**Supplementary Note: Sequence variants of a nanobody against a viral helix-turn-helix protein**

The target is the helix-turn-helix DNA-binding protein from Puppervirus, possibly a single domain of it: MSTQLWGQTAQLRLIRARVGLSQHDLASRLGVSRRTYQLMEQGRVPVPAGLLTDLDKVLDDFTAEVEKLRAVLIEKIGETVDLDEHADAWDLSVLAAVANSIPVVVDSAVDREARQKQQEGVLR

The starting binder, a nanobody numbered, like the target, sequentially along the chain shown, is: QVQLQESGGGLVQAGGSLRLSCAASGSTSGINEYDWDRQAPGKQRELVATIFKGDNTSYADSVKGRFTISRDNAKNTVYLQMNSLKPEDTAVYYCNAHVITRGGRETDYWGQGTQVTVSS

Predicted starting complex, target first:
């Protein structure tokens, strides 16, 4: 029997905000249905203690990935980062957190194509 | 595809016990979560109990200490042991299962429901 805890809505919401994920994306990462996660965040069902441990690990992993990516990008200030390589919600959130502390210049295939067409006079 | 088959509902006197079963078949290895919901006449469906991969469990306050969710992975079956039943436990009980992929796609599957009636 696992221990279940009431009164966890503020902690869930704060950690989710810190990792920058939607309810759906965080629920998916925890291996919990969207509905059950939403009910926990609303305070309508309790949270198993083991899930809170998993949530703390998610935050620790996020923080470590931000630190690692920051260390890489701080040596490359002025170089563009291809946003297409950070497409999933987790990777994009990690990049966004790095961008809050150091300058990050981004690009994408869509944007490169649009600039090329503008130079060629196809787009004004 | 996952199919769920519920059984074990019926009529029972207050204070009695029932065990519901939910047998899962098909592609069951991807199931992350099983839930038992119930819906009483004139009320909205409510989540009663949950079992997650790794066997963490969660219960609605109204059933905590009286109901136990469990599973037998060898039989792909989830159980709801309901003890100390009360008339307010009268409802149709539904099993559902959630498959959550690494890509974040979620698919849920529902059983047909089984009636539980608790007489005073």
């Amino acid at each position: 029997m696992s221990t279940q805890l009431w009164g966890q809505t503020a902690q869930l919401r704060l950690i989710r905000a810190r990792v920058g994920l939607s309810q759906h994306d965080l629920a998916s990462r925890l291996g919990v249905s969207r509905r059950t996660y939403q009910l926990m965040e609303q305070g309508r069902v309790p949270v198993p203690a083991g899930l809170l441990t998993d949530l703390d690990k998610v935050l620790d992993d996020f923080t470590a990935e931000v630190e690692k990516l920051r260390a890489v990008l701080i040596e490359k200030i002025g170089e563009t980062v291809d946003l297409d390589e950070h497409a999933d919600a987790w990777d994009l959130s990690v990049l966004a957190a790095v961008a809050n502390s150091i300058p990050v210049v981004v690009d994408s295939a869509v944007d490169r194509e649009a600039r090329q067409k503008q130079q060629e006079g196809v787009l004004r | 595809q996952v199919q769920l088959q519920e059984s074990g509902g019926g009529l029972v006197q207050a204070g009695g016990s029932l065990r519901l079963s939910c047998a899962a078949s098909g592609s069951t290895s991807g199931i992350n979560e099983y839930d038992w919901d119930r819906q009483a006449p004139g009320k909205q469906r409510e989540l009663v109990a949950t079992i997650f991969k790794g066997d963490n469990t969660s219960y609605a306050d109204s059933v905590k200490g009286r109901f136990t969710i469990s599973r037998d992975n060898a039989k792909n079956t989830v159980y709801l042991q309901m003890n100390s039943l009360k008339p307010e436990d009268t409802a149709v009980y539904y099993c559902n299962a959630h498959v959550i992929t690494r890509g974040g796609r979620e698919t849920d599957y529902w059983g047909q429901g089984t009636q539980v009636t608790v007489s005073s």

Every complex described here is a computed model, and every binding outcome is a prediction drawn from such models, not a measurement.

1. The first variant combines F52T + Y59F + G104S, with the starting design as the baseline. F52, in CDR2, lies against target V32, T36, M40 and P48. Y59, also in CDR2, and G104, in CDR3, each give a backbone H-bond, to target Q4 and H24 respectively. After F52T + Y59F + G104S, the binder is predicted to show a large loss in affinity relative to the baseline, which is retained. The variant has no dependable modeled pose, so its new contacts cannot be read. Replacing a large aromatic with a small polar side chain at 52 probably costs nonpolar contact, but the three changes are not separated.

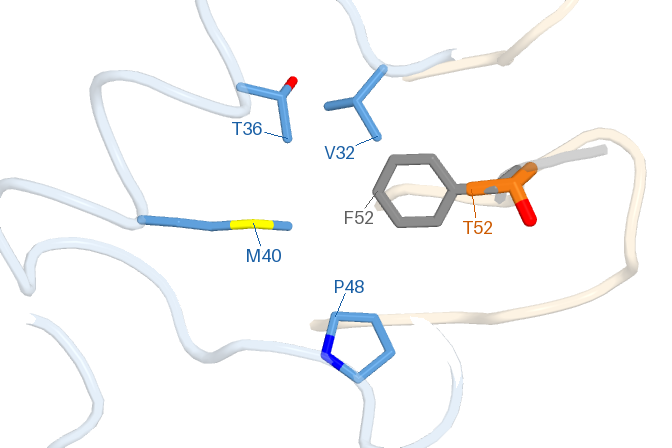
Close-up of F52T, with the variant laid onto the earlier design's pose, the old side chain in gray, the new one in orange and target residues V32, T36, M40 and P48 in blue. Throughout, dashed lines are the polar contacts of just the one model drawn; only those that persist from model to model count as bonds in the text.

2. The second variant carries one change, N56Y, in CDR2. In the baseline, N56 touches target P48 and G50. Binding after N56Y is predicted to be stronger, and this variant becomes the new baseline. Y56 keeps both contacts, adds target L51 and D54, and forms H-bonds to the backbone of G50 and to D54. The likely reason is that tyrosine offers a broad aromatic face for the nonpolar neighbors and a hydroxyl for the polar ones.

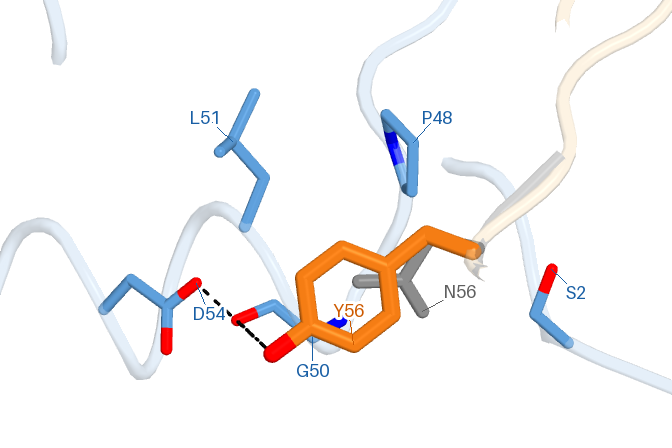
Close-up of N56Y, with target residues S2, P48, G50, L51 and D54.

3. The next variant joins S58Y + Y59N, adjacent changes in CDR2. S58 is a small residue against target P48, while Y59 reaches target Q4 through its backbone. Looking at S58Y + Y59N, the predicted binding verdict is strongly unfavorable, and the baseline stays. Y58 gains contacts with target W6, R44, V45 and P46 and an H-bond to the backbone of R44, but N59 has no lasting contact. Meanwhile, binder Y56 loses its contacts with target G50 and L51. The bulk of Y58 may disturb its neighbors, although the pair does not show which change matters more.

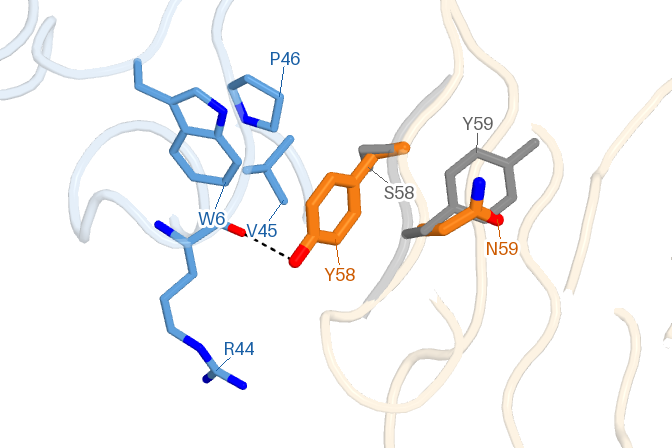
Close-up of S58Y + Y59N, with the old binder laid onto the new pose and target residues W6, R44, V45 and P46.

4. This variant combines N32V + D35V in CDR1 with T57S in CDR2. N32 makes only marginal contact with target G31, D35 forms a salt bridge with target R35, and T57 H-bonds to target S2 through both backbone and side chain. After N32V + D35V + T57S, the binder is expected to show a large loss in affinity relative to the baseline, which is kept. V32 sits more fully against G31, but V35 has only slight contact with R35 and T36, and S57 loses both H-bonds. Removing the negative charge opposite R35 is a plausible contributor, not an isolated cause.

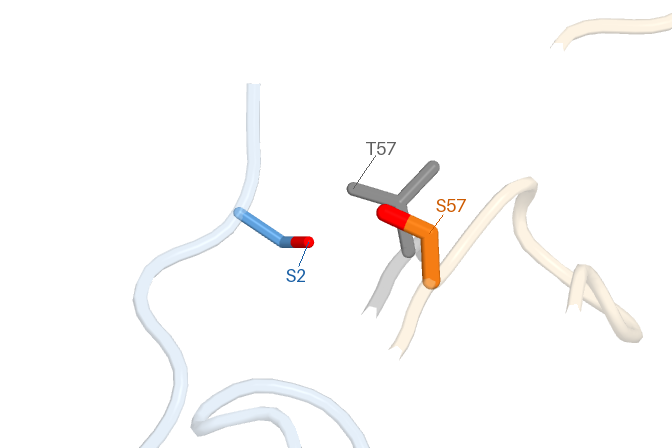
Close-up of T57S, with target residue S2.

5. Here the only change is E33S, in CDR1. E33 H-bonds to the side chains of target S33 and T36 and to the backbone of S33, and also lies against S33. Binding after E33S is predicted to be much weaker, so the baseline is unchanged. The model no longer offers a trustworthy pose from which to read contacts. Serine is shorter and uncharged, and probably cannot replace the several polar contacts that glutamate makes.

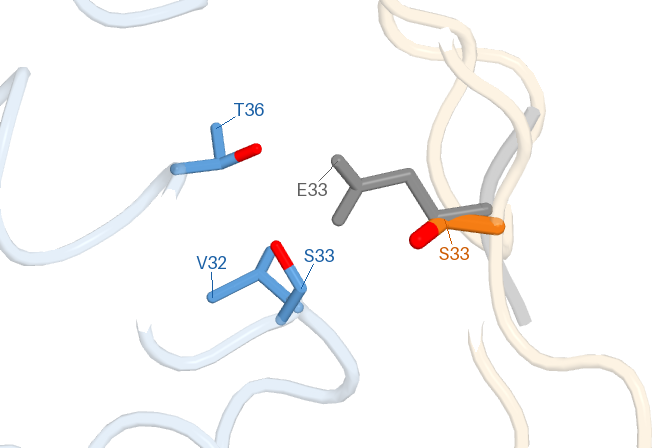
Close-up of E33S, with target residues V32, S33 and T36.

6. The next variant pairs Y56N + S58G in CDR2, the first change restoring the starting residue. Y56 touches target P48, G50, L51 and D54 and H-bonds to D54 and the backbone of G50; S58 touches P48. Looking at Y56N + S58G, the predicted binding verdict is strongly unfavorable, and the baseline remains. N56 keeps only P48, and G58 has only slight contact with V45. Binder K53 gains a salt bridge with target D54, which evidently does not compensate. The loss of the aromatic ring fits the earlier result at 56, though G58 may also contribute.

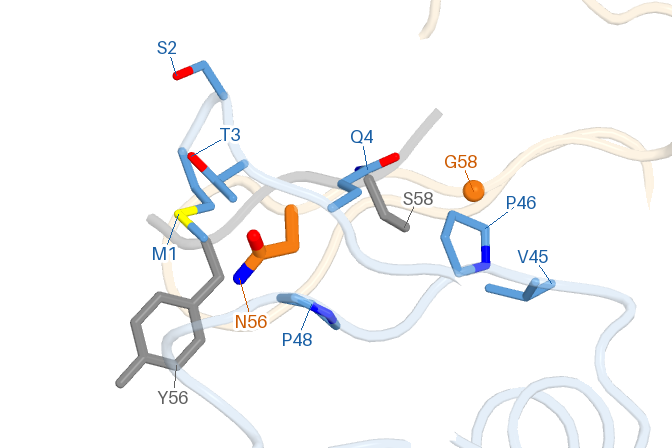
Close-up of Y56N + S58G, with target residues M1, S2, T3, Q4, V45, P46 and P48.

7. This variant spans three loops: E33T in CDR1, Y56H in CDR2 and E106D in CDR3. E33 and Y56 make the contacts already described, while E106 lies against target S33 and H-bonds to the backbone of target R34. After E33T + Y56H + E106D, the binder is predicted to show a large loss in affinity relative to the baseline, which is retained. No reliable pose emerges for any of the three new residues. Threonine lacks glutamate's charge and reach, and histidine is smaller than tyrosine, but the individual effects cannot be told apart.

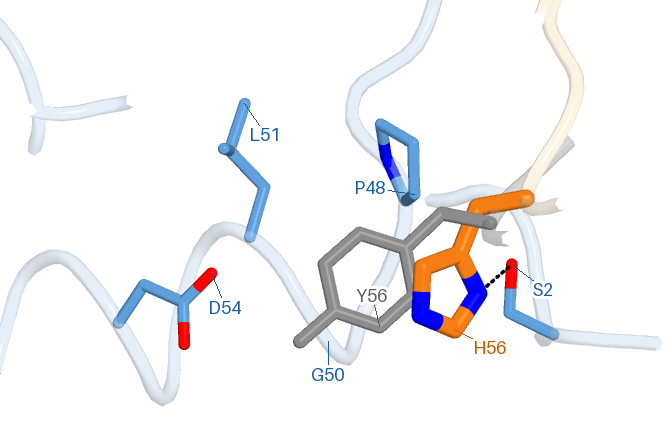
Close-up of Y56H, with target residues S2, P48, G50, L51 and D54.

8. The next variant is D35G + I100V + G104N. D35 pairs with target R35; I100, in CDR3, rests against target S28, G31 and V32; and G104 holds its backbone H-bond to target H24. Binding after D35G + I100V + G104N is predicted to be much weaker, and the baseline stands. G35 and V100 have no lasting contact, and N104 meets H24 and S28 only slightly. Losing the charge at 35 and some nonpolar bulk at 100 both plausibly hurt, with no way to divide the blame.

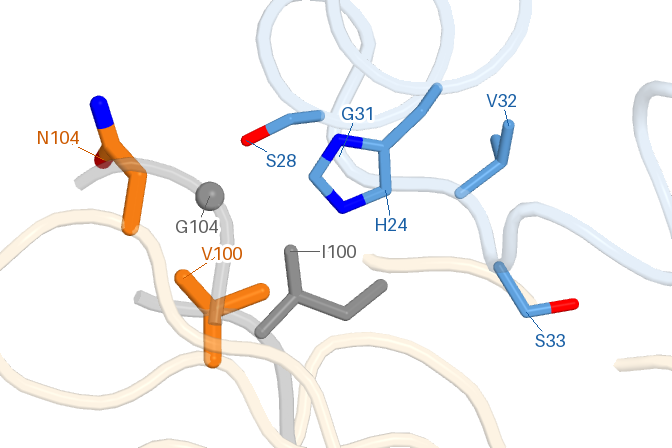
Close-up of I100V + G104N, with target residues H24, S28, G31, V32 and S33.

9. This variant combines S58M in CDR2 with T101I + E106V in CDR3. S58 touches target P48, T101 gives a backbone H-bond to target S28, and E106 contacts target S33 and the backbone of R34. Looking at S58M + T101I + E106V, the expected binding verdict is strongly unfavorable, leaving the baseline in place. M58 reaches target V45, P46 and P48, but I101 has only slight contact with S28, and V106 grazes H24 instead of holding its former partners. Valine cannot supply the polar interaction of glutamate, a likely but unisolated part of the loss.

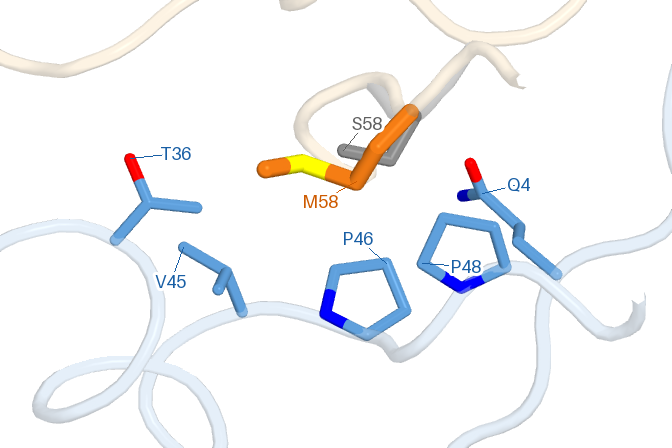
Close-up of S58M, with target residues Q4, T36, V45, P46 and P48.

10. Here the changes are D35T + Y56K + G104W. The old residues contribute the salt bridge to target R35, the aromatic and H-bond contacts around target G50 and D54, and the backbone H-bond to target H24. After D35T + Y56K + G104W, the binder is predicted to show a large loss in affinity relative to the baseline, which is kept. K56 still touches P48, G50 and L51 and gains a salt bridge with D54, yet T35 and W104 make only faint contacts. The lost charge opposite R35 may outweigh the new one beside D54, though W104 is also a candidate.

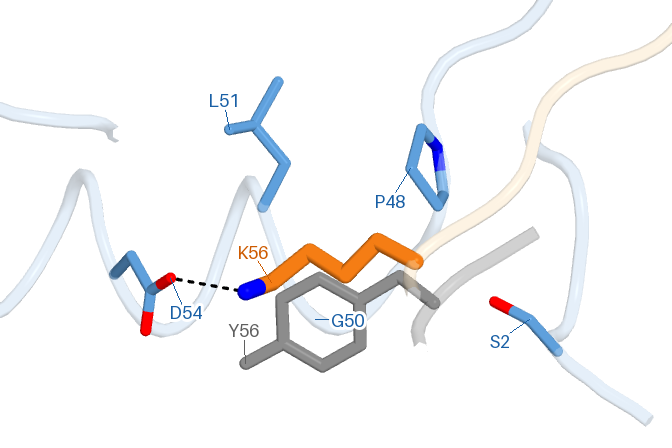
Close-up of Y56K, with target residues S2, P48, G50, L51 and D54.

11. The next variant is Y59L + G104T. Both old residues reach the target through backbone H-bonds, Y59 to Q4 and G104 to H24. Binding after Y59L + G104T is predicted to be about the same, and the baseline is not replaced. Both backbone H-bonds persist, and T104 adds side-chain contact with H24 and D25. Because the original links do not depend on side chains, these substitutions are plausibly tolerated.

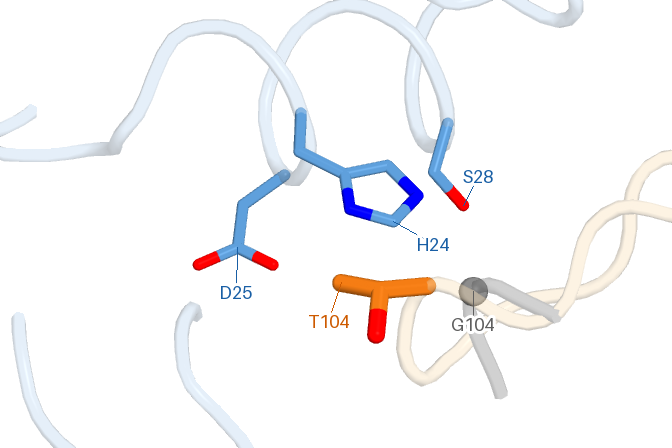
Close-up of G104T, with target residues H24, D25 and S28.

12. This variant joins F52L + Y59G in CDR2. In the current baseline, F52 lies against target V32, T36 and P48, and Y59 keeps its backbone H-bond to Q4. Looking at F52L + Y59G, the predicted binding verdict is favorable, and this variant becomes the new baseline. L52 contacts V32 and L51, while G59 has only slight contact with V45 and P46. Nearby, binder N32 gains contact with G31, E33 with T36, and L47 with R35. Leucine remains nonpolar while being smaller than phenylalanine, which may let the neighbors settle closer, but the share due to G59 is unknown.

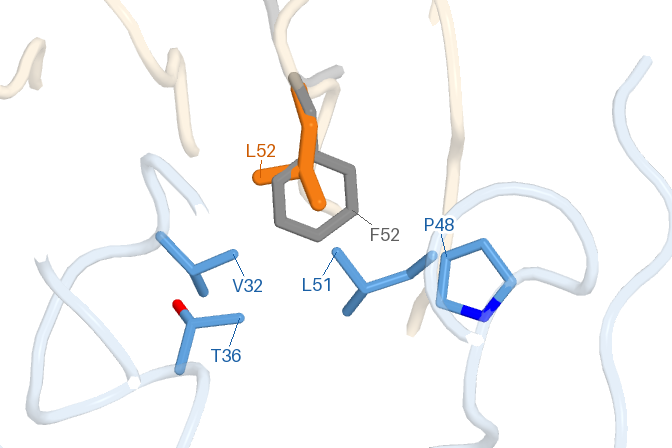
Close-up of F52L, with target residues V32, T36, P48 and L51.

13. The next variant combines S58A in CDR2 with H98N + V99R in CDR3. S58 H-bonds to the backbone of target P46 and touches P48, H98 rests against target S33, and V99 has no lasting contact. After S58A + H98N + V99R, the binder is predicted to show a gain in affinity over the baseline, and it becomes the new baseline. A58 touches P46 and P48, N98 keeps S33, and R99 remains without a lasting contact. G59 regains a backbone H-bond to Q4, and D61 gains one to R44, backbone to backbone, while T57 loses its H-bonds to Q4. Small, nonpolar alanine suits the two prolines, but the contacts do not clearly explain the gain.

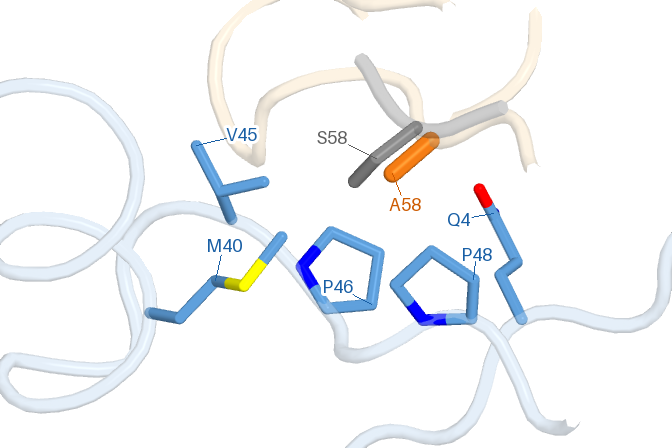
Close-up of S58A, with target residues Q4, M40, V45, P46 and P48.

14. A single change, L52R, follows. L52 lies against target V32 and L51. Binding after L52R is predicted to be much weaker, and the baseline holds. R52 keeps V32, H-bonds to the backbone of L30 and forms a salt bridge with D54, but loses L51; Y56 also loses its H-bond to D54. A charged side chain is probably a poor replacement in this largely nonpolar spot, even with a new ionic partner.

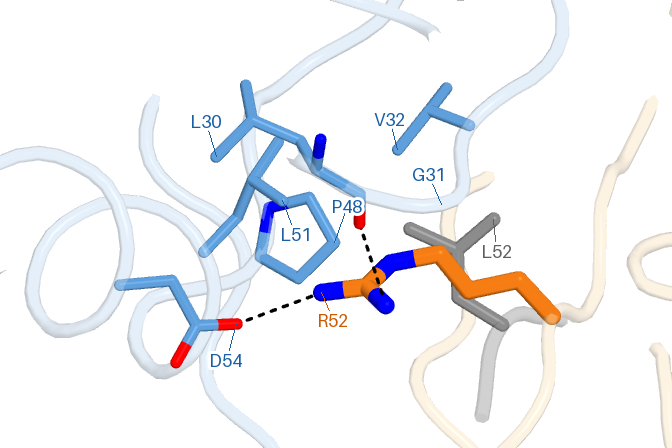
Close-up of L52R, with target residues L30, G31, V32, P48, L51 and D54.

15. The next variant is E33N alone. E33 H-bonds to target S33, its backbone and T36, and touches both residues. Looking at E33N, the predicted binding verdict is strongly unfavorable, and the baseline stays. N33 retains only the H-bond to the S33 backbone. D35 gains an H-bond to T36, while D61 loses its contacts with R44, including a salt bridge. Asparagine is polar but shorter and uncharged, so it likely covers only part of glutamate's role.

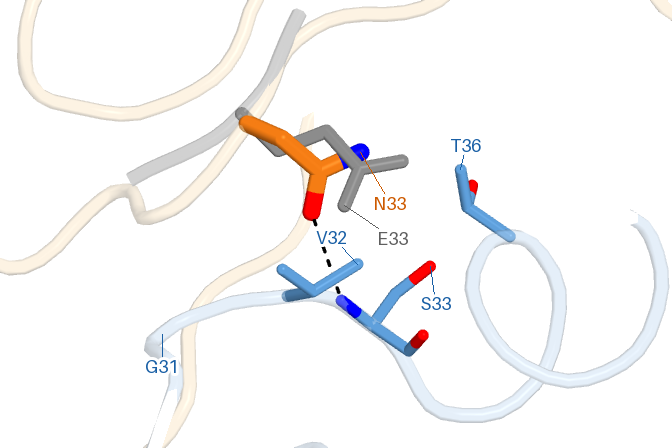
Close-up of E33N, with target residues G31, V32, S33 and T36.

16. The last variant pairs N32D in CDR1 with G59L in CDR2. N32 lies against target G31, and G59 gives a backbone H-bond to Q4. After N32D + G59L, the binder is predicted to show a loss in affinity relative to the baseline, which is retained. D32 meets G31 only slightly, and L59 exchanges the Q4 link for faint contact with P46. T57 also loses its backbone H-bond to S2. The weaker contacts fit the result, but the two changes are not separated.

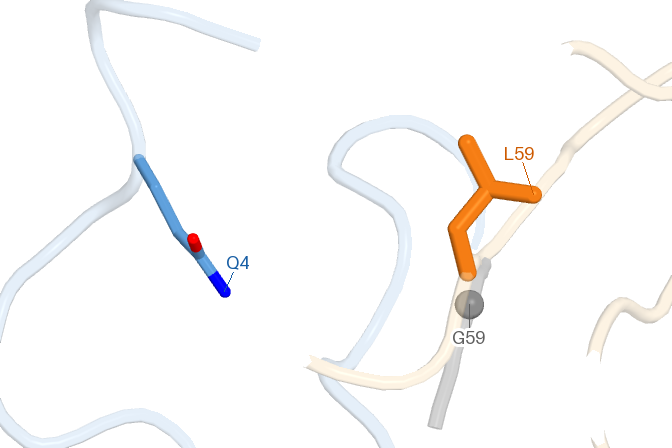
Close-up of G59L, with target residue Q4.

The best design overall is therefore the variant from paragraph 13, which carries F52L + N56Y + S58A + Y59G + H98N + V99R relative to the start and is predicted to bind far more strongly than it: QVQLQESGGGLVQAGGSLRLSCAASGSTSGINEYDWDRQAPGKQRELVATILKGDYTAGADSVKGRFTISRDNAKNTVYLQMNSLKPEDTAVYYCNANRITRGGRETDYWGQGTQVTVSS

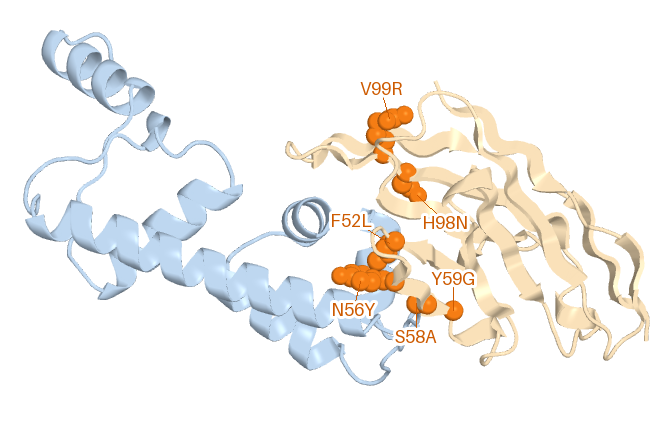
The whole final complex, with the target in pale blue, the binder in pale orange and the side chains that differ from the start as orange spheres.

**What this target wants from a binder**

The predictions favor a long acidic side chain at binder position 33, facing target S33 and T36: serine and asparagine each fail there alone, and threonine fails in company. They also favor tyrosine at 56, where an aromatic ring and a hydroxyl meet target P48, G50, L51 and D54. Asparagine is weaker in the direct comparison, while histidine and lysine appear only in losing combinations.

At 52, a nonpolar side chain suits target V32 and L51. Leucine appears in a gain, arginine alone is strongly disfavored, and threonine loses alongside other changes. At 58, small alanine is compatible with target P46 and P48; tyrosine, methionine and glycine all occur in losing combinations, so size alone is not a proven rule.

Keeping aspartate at 35 opposite target R35 is prudent, since valine, glycine and threonine each accompany a large loss, though never alone. Glutamate at 106 merits the same caution. Positions 59 and 104 work mainly through the backbone: glycine at 59 and threonine at 104 are compatible with good predicted binding, while leucine at 59 depends on context. Above all, the predictions advise against trading established polar or nonpolar contacts for a single new salt bridge, as the variants with K56 and R52 illustrate.